Engineer: What surface does this minibinder cover on its target, a bacterial nucleotidyltransferase domain-containing protein?

The target is: MPVKSLNSSVLKWPKRQEIFDVLSHWVQKTINSRSDIQKIGYFGSFARNDWGPGSDLDLIVIVNDAVEPFGRRSLGRDVLELPVSVDLLIFTMDEWRRHEKMNSRFYKTIQNEVVWIYEAG

The starting binder is: KKKKKKKLSKKEKKIIKRLMILLLKKMKALNRGFREVKKQYIEYELQLASGDLDPDTIKEIEAADDAFYKVRAIYLAVRPMFDKMYLKLEKLLQ

Co-folded model of the target and the binder:
Amino acid sequence: MPVKSLNSSVLKWPKRQEIFDVLSHWVQKTINSRSDIQKIGYFGSFARNDWGPGSDLDLIVIVNDAVEPFGRRSLGRDVLELPVSVDLLIFTMDEWRRHEKMNSRFYKTIQNEVVWIYEAG
Amino acid sequence: KKKKKKKLSKKEKKIIKRLMILLLKKMKALNRGFREVKKQYIEYELQLASGDLDPDTIKEIEAADDAFYKVRAIYLAVRPMFDKMYLKLEKLLQ
């Protein structure tokens, strides 16, 4: 962000409530635009309550199917609406079940932290 | 003797704000790099879960995965230091 267009408000990180209000709106918009979303959750520093200035918001989304390889997936209209940087992970149901079945190190990390904020059904 | 809280000049506040912006830029760059590496290693774990890999490939992926989680631990230990530095600068601005 350019310095000259900003005041102390830019240097103050958004409050938790402000971030989660926008996240809630983004979730509703996303599920209204796509029928294939099964779960949306957050994890990482925001879930542990140890986030700080410059922290990413870690989001996990479970979808029915995906064409793109794991590393290239997006949700179309993306997370640019959120007031913090987002780390977005998108899994298919099959991929998530495989992580669970093998009890992968990543799966264990997520299960210790994740807060599911949307579940289909 | 009580220490007086010195009021910062307009010039001093501008310098501190500049440092805070530079610090945030560095923190975001670090986060971006870690995100890309993290996605790569999650992909490796998905390959392990497929069950279609030969033993040598499995051994290589498991070693890489172990190395990644060591790097992740270091990253998570270092990140709070940047947060503390930013917050100290912010407090100087009151």

Analyst: Its two helices cover a hydrophobic patch formed by target Phe70, Leu89, Phe91 and Phe106, an acidic cluster of Asp56, Asp58 and Asp87, and the loop around Pro53. All structures and binding effects here are computed estimates that still need experimental confirmation.

Engineer: Binder Ile42, in the first helix, sits against that hydrophobic patch. What does Ile42→Val do?

Analyst: It is predicted to be neutral, so the starting design remains the parent, the best so far. Valine keeps the aromatic contacts, which may be enough, although both it and binder Lys39 lose target Leu89.

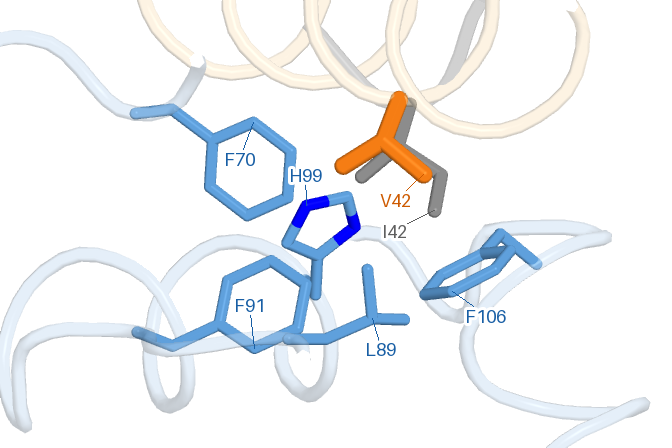
Ile42→Val, with the old side chain gray, the new one orange, and target Phe70, Leu89, Phe91, His99 and Phe106 blue. These views use one predicted model apiece and draw its polar contacts as dashes; only those that persist from model to model count as bonds in the text.

Engineer: Earlier in that helix, binder Lys17 rests on target Leu11. What about Lys17→Thr?

Analyst: The design ranks about level with the parent, which stays. Threonine only grazes Leu11, suggesting that this contact contributes little.

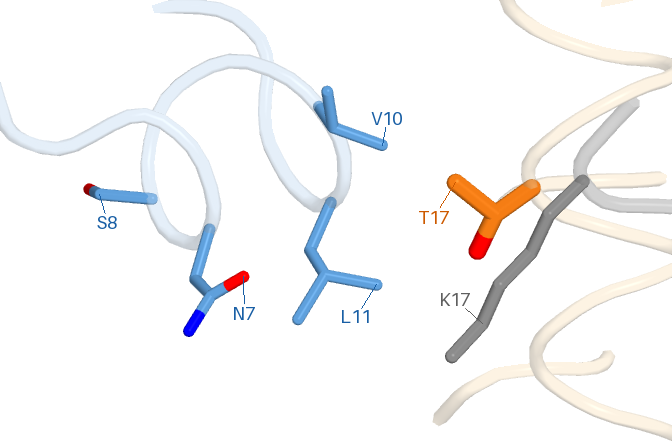
Lys17→Thr near target Val10 and Leu11.

Engineer: In the second helix, binder Leu87 meets target Pro53. How does Leu87→Phe fare?

Analyst: It ranks worse and is dropped. Phenylalanine still meets Pro53, so the contacts do not explain the decline.

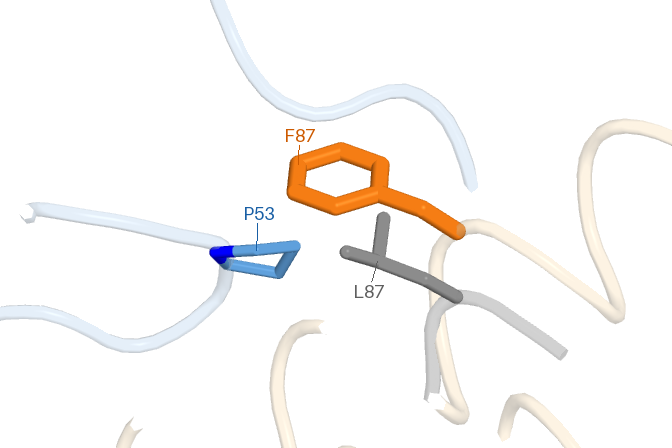
Leu87→Phe beside target Pro53.

Engineer: Binder Tyr86 also lies against target Pro53, and hydrogen-bonds to the backbone of target Leu11. And Tyr86→Gln?

Analyst: Computed binding goes down, so tyrosine stays. Glutamine finds no lasting partner, and binder Leu87 loses Pro53 too. The aromatic ring probably helps seat this end of the helix.

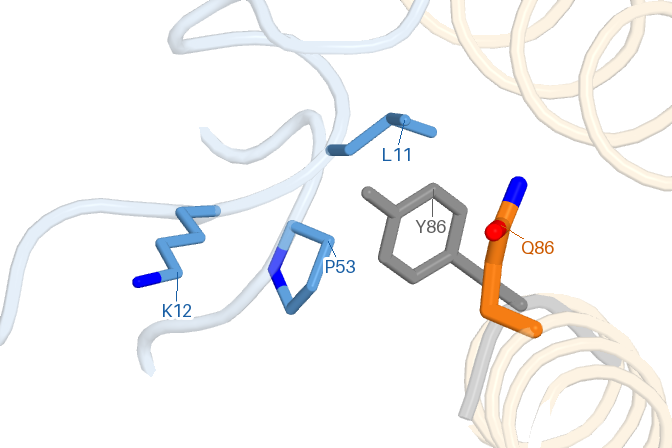
Tyr86→Gln with target Leu11, Lys12 and Pro53.

Engineer: Binder Arg79, in the same helix, hydrogen-bonds to target Ser55. What follows from Arg79→Gln?

Analyst: Predicted binding is essentially unchanged, and the parent stands. Glutamine merely brushes target Gly54 and Ser55, so the hydrogen bond appears dispensable.

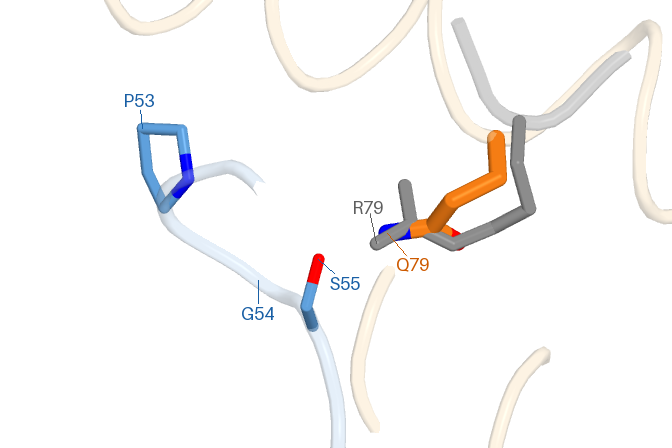
Arg79→Gln beside target Pro53, Gly54 and Ser55.

Engineer: Back in the first helix, binder Lys39 lies on target Phe70 and Leu89. What about Lys39→His?

Analyst: This is predicted to be beneficial, and the design becomes the parent. Histidine keeps those contacts and adds packing and a hydrogen bond with target Asp87, though binder Leu46 loses target His99. A polar ring plausibly suits this border between hydrophobic and acidic surfaces.

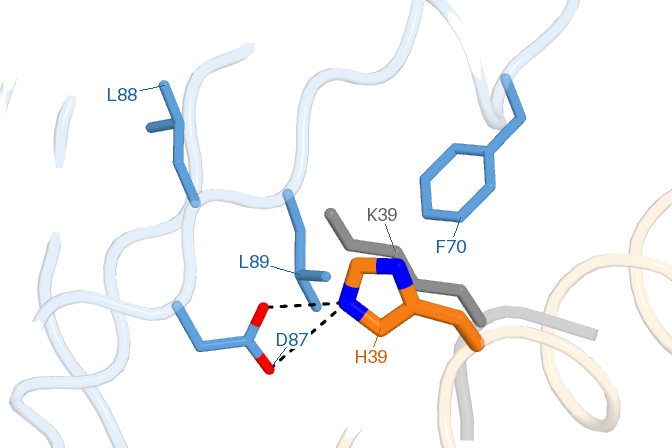
Lys39→His with target Phe70, Asp87 and Leu89.

Engineer: Near that helix's end, binder Ala49 touches target Arg98 and His99. How does Ala49→Gly compare?

Analyst: It ranks better and is carried forward. The glycine backbone hydrogen-bonds to Arg98, perhaps because removing the methyl allows a closer approach. Elsewhere, binder Leu48 leaves target Met102, and binder Asp65 trades its salt bridge with target Arg105 for packing.

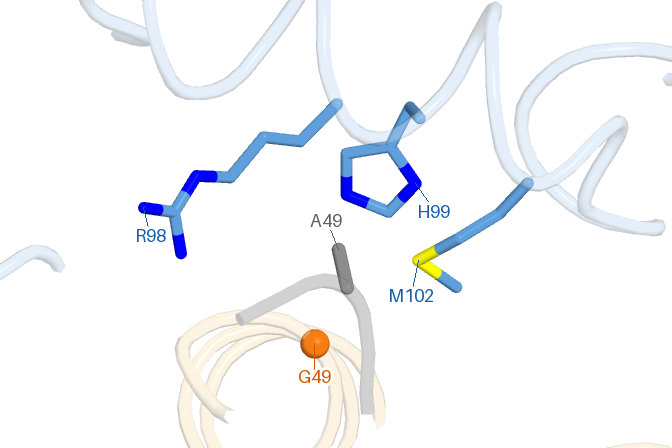
Ala49→Gly near target Arg98, His99 and Met102.

Engineer: Binder Arg35 forms a salt bridge with target Asp56 and touches Asp87, while binder Leu46 contacts target Phe70, Phe91 and Glu95. What do Arg35→Leu and Leu46→Val do together?

Analyst: The design is expected to be a far weaker binder and is discarded. Leu35 keeps Asp87 but cannot form the salt bridge. Val46 loses Phe70 and only skims target Phe91, Glu95 and His99, while binder His39 loses target Leu89. Lost charge pairing and shorter reach could both matter, but their shares cannot be separated.

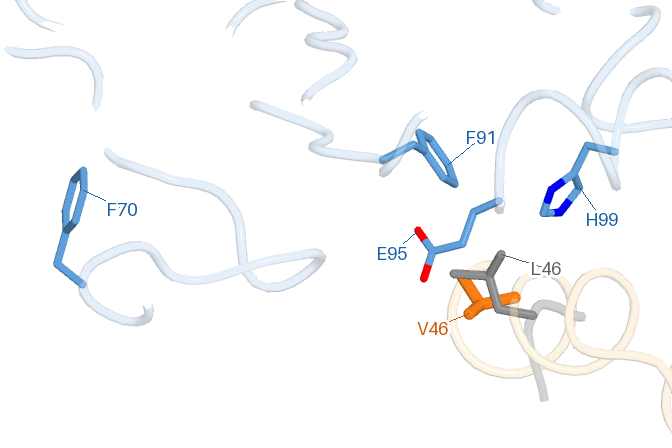
Leu46→Val with target Phe70, Phe91, Glu95 and His99.

Engineer: Binder Ile42 still spans the hydrophobic patch. What happens with Ile42→Met?

Analyst: The replacement is predicted to be deleterious, so isoleucine remains. Methionine holds target Phe70 and Phe106 but loses Leu89 and Phe91, even as binder Leu48 regains target Met102 and binder Asp65 its salt bridge. Since valine keeps Phe91 and is tolerated, a compact branched shape probably fits better here.

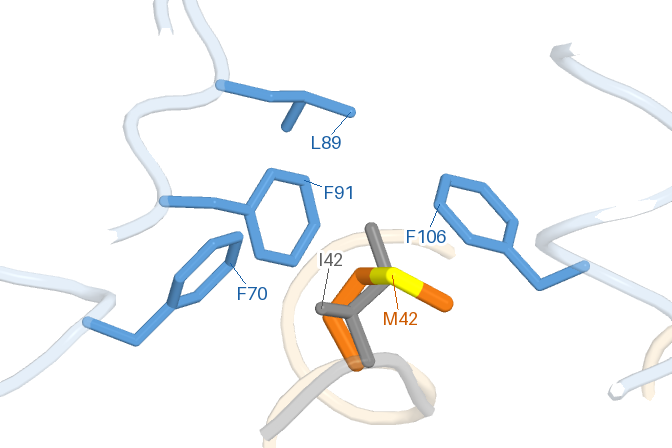
Ile42→Met among target Phe70, Leu89, Phe91 and Phe106.

Engineer: Binder Lys38 forms salt bridges with target Asp58 and Asp87, and binder Glu45 hardly reaches target His99, Ser104 and Phe106. What about Lys38→Arg with Glu45→Leu?

Analyst: Computed binding goes up, and both enter the parent. Arg38 keeps the salt bridges and adds target Phe43, while Leu45 settles against His99 and Phe106. Binder His39 loses its packing against Asp87. Arginine's broad charged group and leucine's nonpolar surface each seem suited to their surroundings, but neither is tested alone.

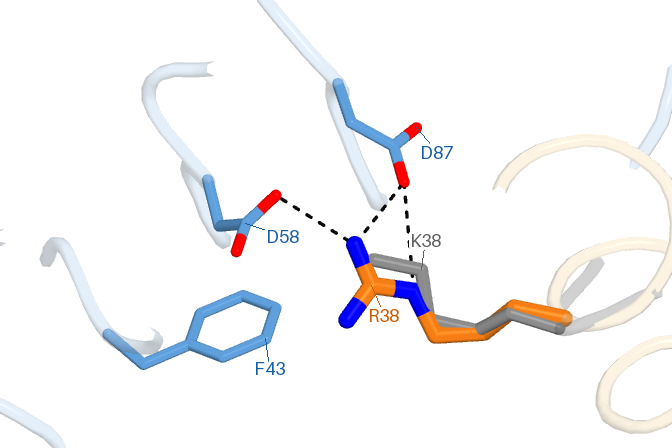
Lys38→Arg with target Phe43, Asp58 and Asp87.

Engineer: Binder Ile58, in the second helix, has no consistent target partner. Does Ile58→Arg change anything?

Analyst: The ranking hardly moves, and the parent is kept. Arginine hydrogen-bonds to the backbones of target Lys101 and Met102, and binder Met20 gains target Leu11. The cost of ordering and desolvating a flexible side chain may offset these gains.

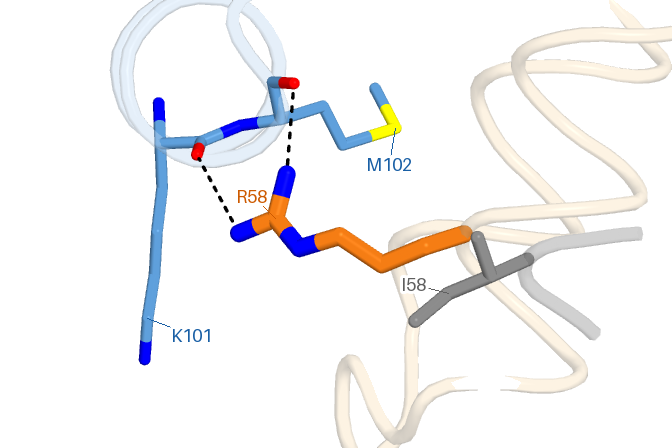
Ile58→Arg beside target Lys101 and Met102.

Engineer: Binder Leu46 now contacts target Phe70, Phe91, Glu95 and His99, and Leu53 in the binder's loop touches target Met102. How do Leu46→Phe and Leu53→Tyr fare?

Analyst: They make a poorer predicted binder, and neither is kept. Phe46 loses His99, Tyr53 retains Met102, and binder Met20 gains target Leu11. The larger ring may fit position 46 less well, though the tyrosine could also be responsible.

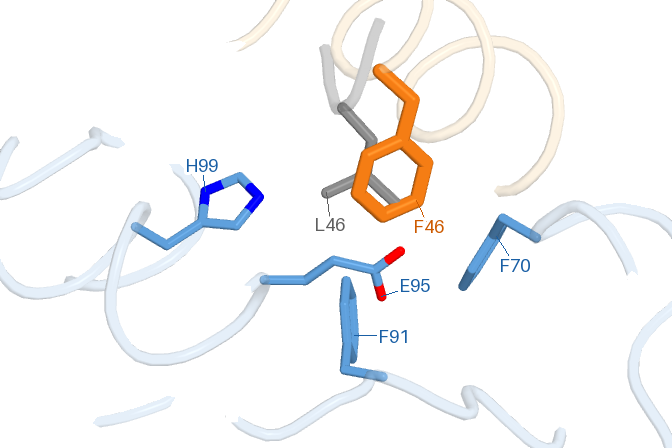
Leu46→Phe with target Phe70, Phe91, Glu95 and His99.

Engineer: Binder Arg38 engages target Phe43, Asp58 and Asp87, while binder Asp65 leans on target Arg105. What of Arg38→Asn with Asp65→Thr?

Analyst: This design ranks far worse, leaving the parent in place. Asn38 retains only a faint contact with Asp87, whereas Thr65 still meets Arg105. Binder Leu24 and His39 gain packing with target Pro53 and Asp87 respectively, and binder Leu46 loses target His99. The missing salt bridges are the likeliest cause, although the pairing prevents certainty.

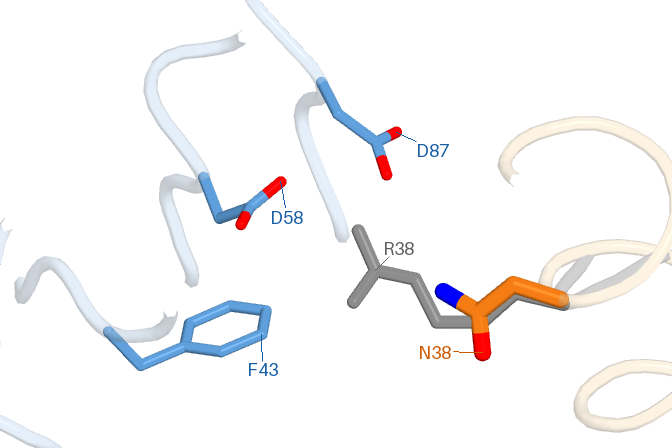
Arg38→Asn with target Phe43, Asp58 and Asp87.

Engineer: In this parent, binder Lys17 just grazes target Leu11, and binder Ile21 has no stable contact. What about Lys17→Arg with Ile21→Leu?

Analyst: The pair is predicted to be neutral and is not adopted. Arg17 brushes target Ser9, and Leu21 rests against target Leu6 and Leu11. Packing at this edge seems to add little.

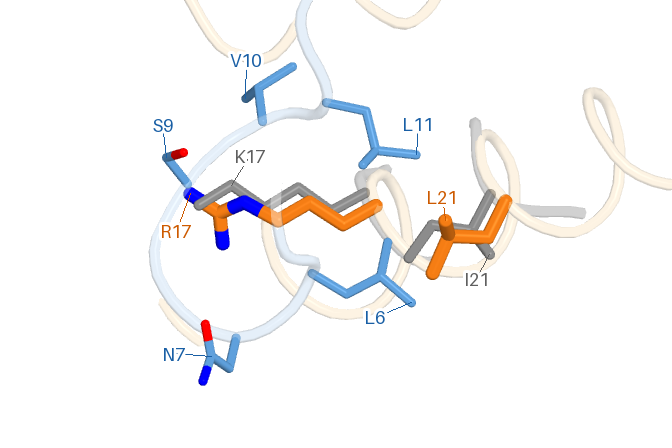
Lys17→Arg and Ile21→Leu near target Leu6, Ser9 and Leu11.

Engineer: Binder Leu76, in the second helix, lightly touches target Arg48. What if Leu76→Arg accompanies Ile21→Leu?

Analyst: Computed binding holds steady, and so does the parent. Leu21 only skims target Ser8 here. Arg76 forms a salt bridge with target Asp50 but also lies against positively charged Arg48, so attraction and repulsion may cancel.

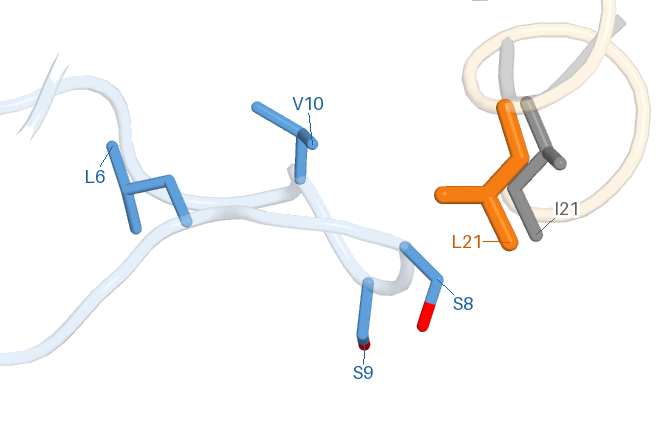
Ile21→Leu near target Leu6, Ser8, Ser9 and Val10.

Engineer: Binder Leu45 sits on target His99 and Phe106, with binder Lys17 still at the fringe of target Leu11. How do Lys17→Met and Leu45→Thr compare?

Analyst: The design ranks about the same, so the parent stays. Met17 hardly reaches Leu11, Thr45 loses steady contact, and binder Asp66 gains a salt bridge with target Arg105. Either Leu45's packing matters little, or the other changes compensate.

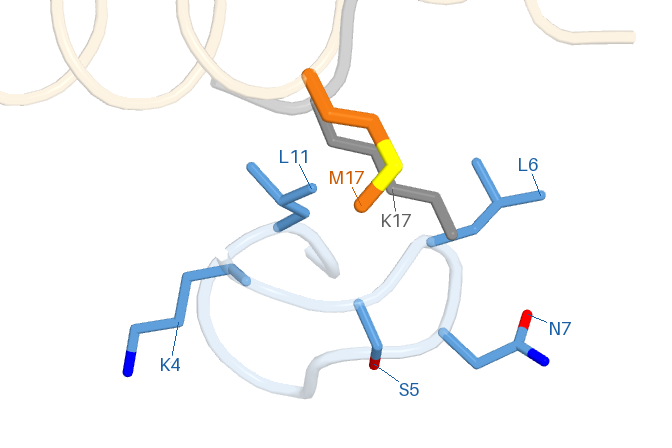
Lys17→Met near target Leu6, Asn7 and Leu11.

Engineer: Which design is best overall?

Analyst: The one carrying Lys38→Arg, Lys39→His, Glu45→Leu and Ala49→Gly. It ranks far better than the start, and its interface is predicted with confidence.

Its sequence is: KKKKKKKLSKKEKKIIKRLMILLLKKMKALNRGFREVRHQYIEYLLQLGSGDLDPDTIKEIEAADDAFYKVRAIYLAVRPMFDKMYLKLEKLLQ

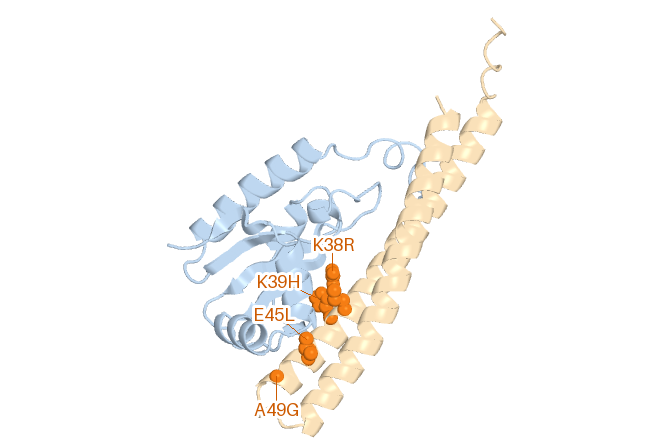
The final complex, with the target pale blue, the binder pale orange, and side chains that differ from the start as orange spheres.

Engineer: What does this target want from a binder?

Analyst: The predictions favor a first helix that meets the acidic cluster with long positive side chains, binder Arg35 and Arg38, and the hydrophobic patch with branched aliphatic ones, isoleucine or valine at 42 and leucine at 46. Support for positions 35, 38 and 46 comes only from paired replacements. Binder His39 suits the boundary between those surfaces, and Gly49 offers its backbone to target Arg98. On the second helix, the predictions favor keeping Tyr86 and Leu87 against target Pro53.

Binder positions 17, 21, 45, 58, 76 and 79 appear more tolerant, and extra contacts there need not raise computed binding. The replacements to avoid are methionine at 42, glutamine at 86 and phenylalanine at 87, and probably also any that resize Leu46 or remove the positive charge at 35 or 38.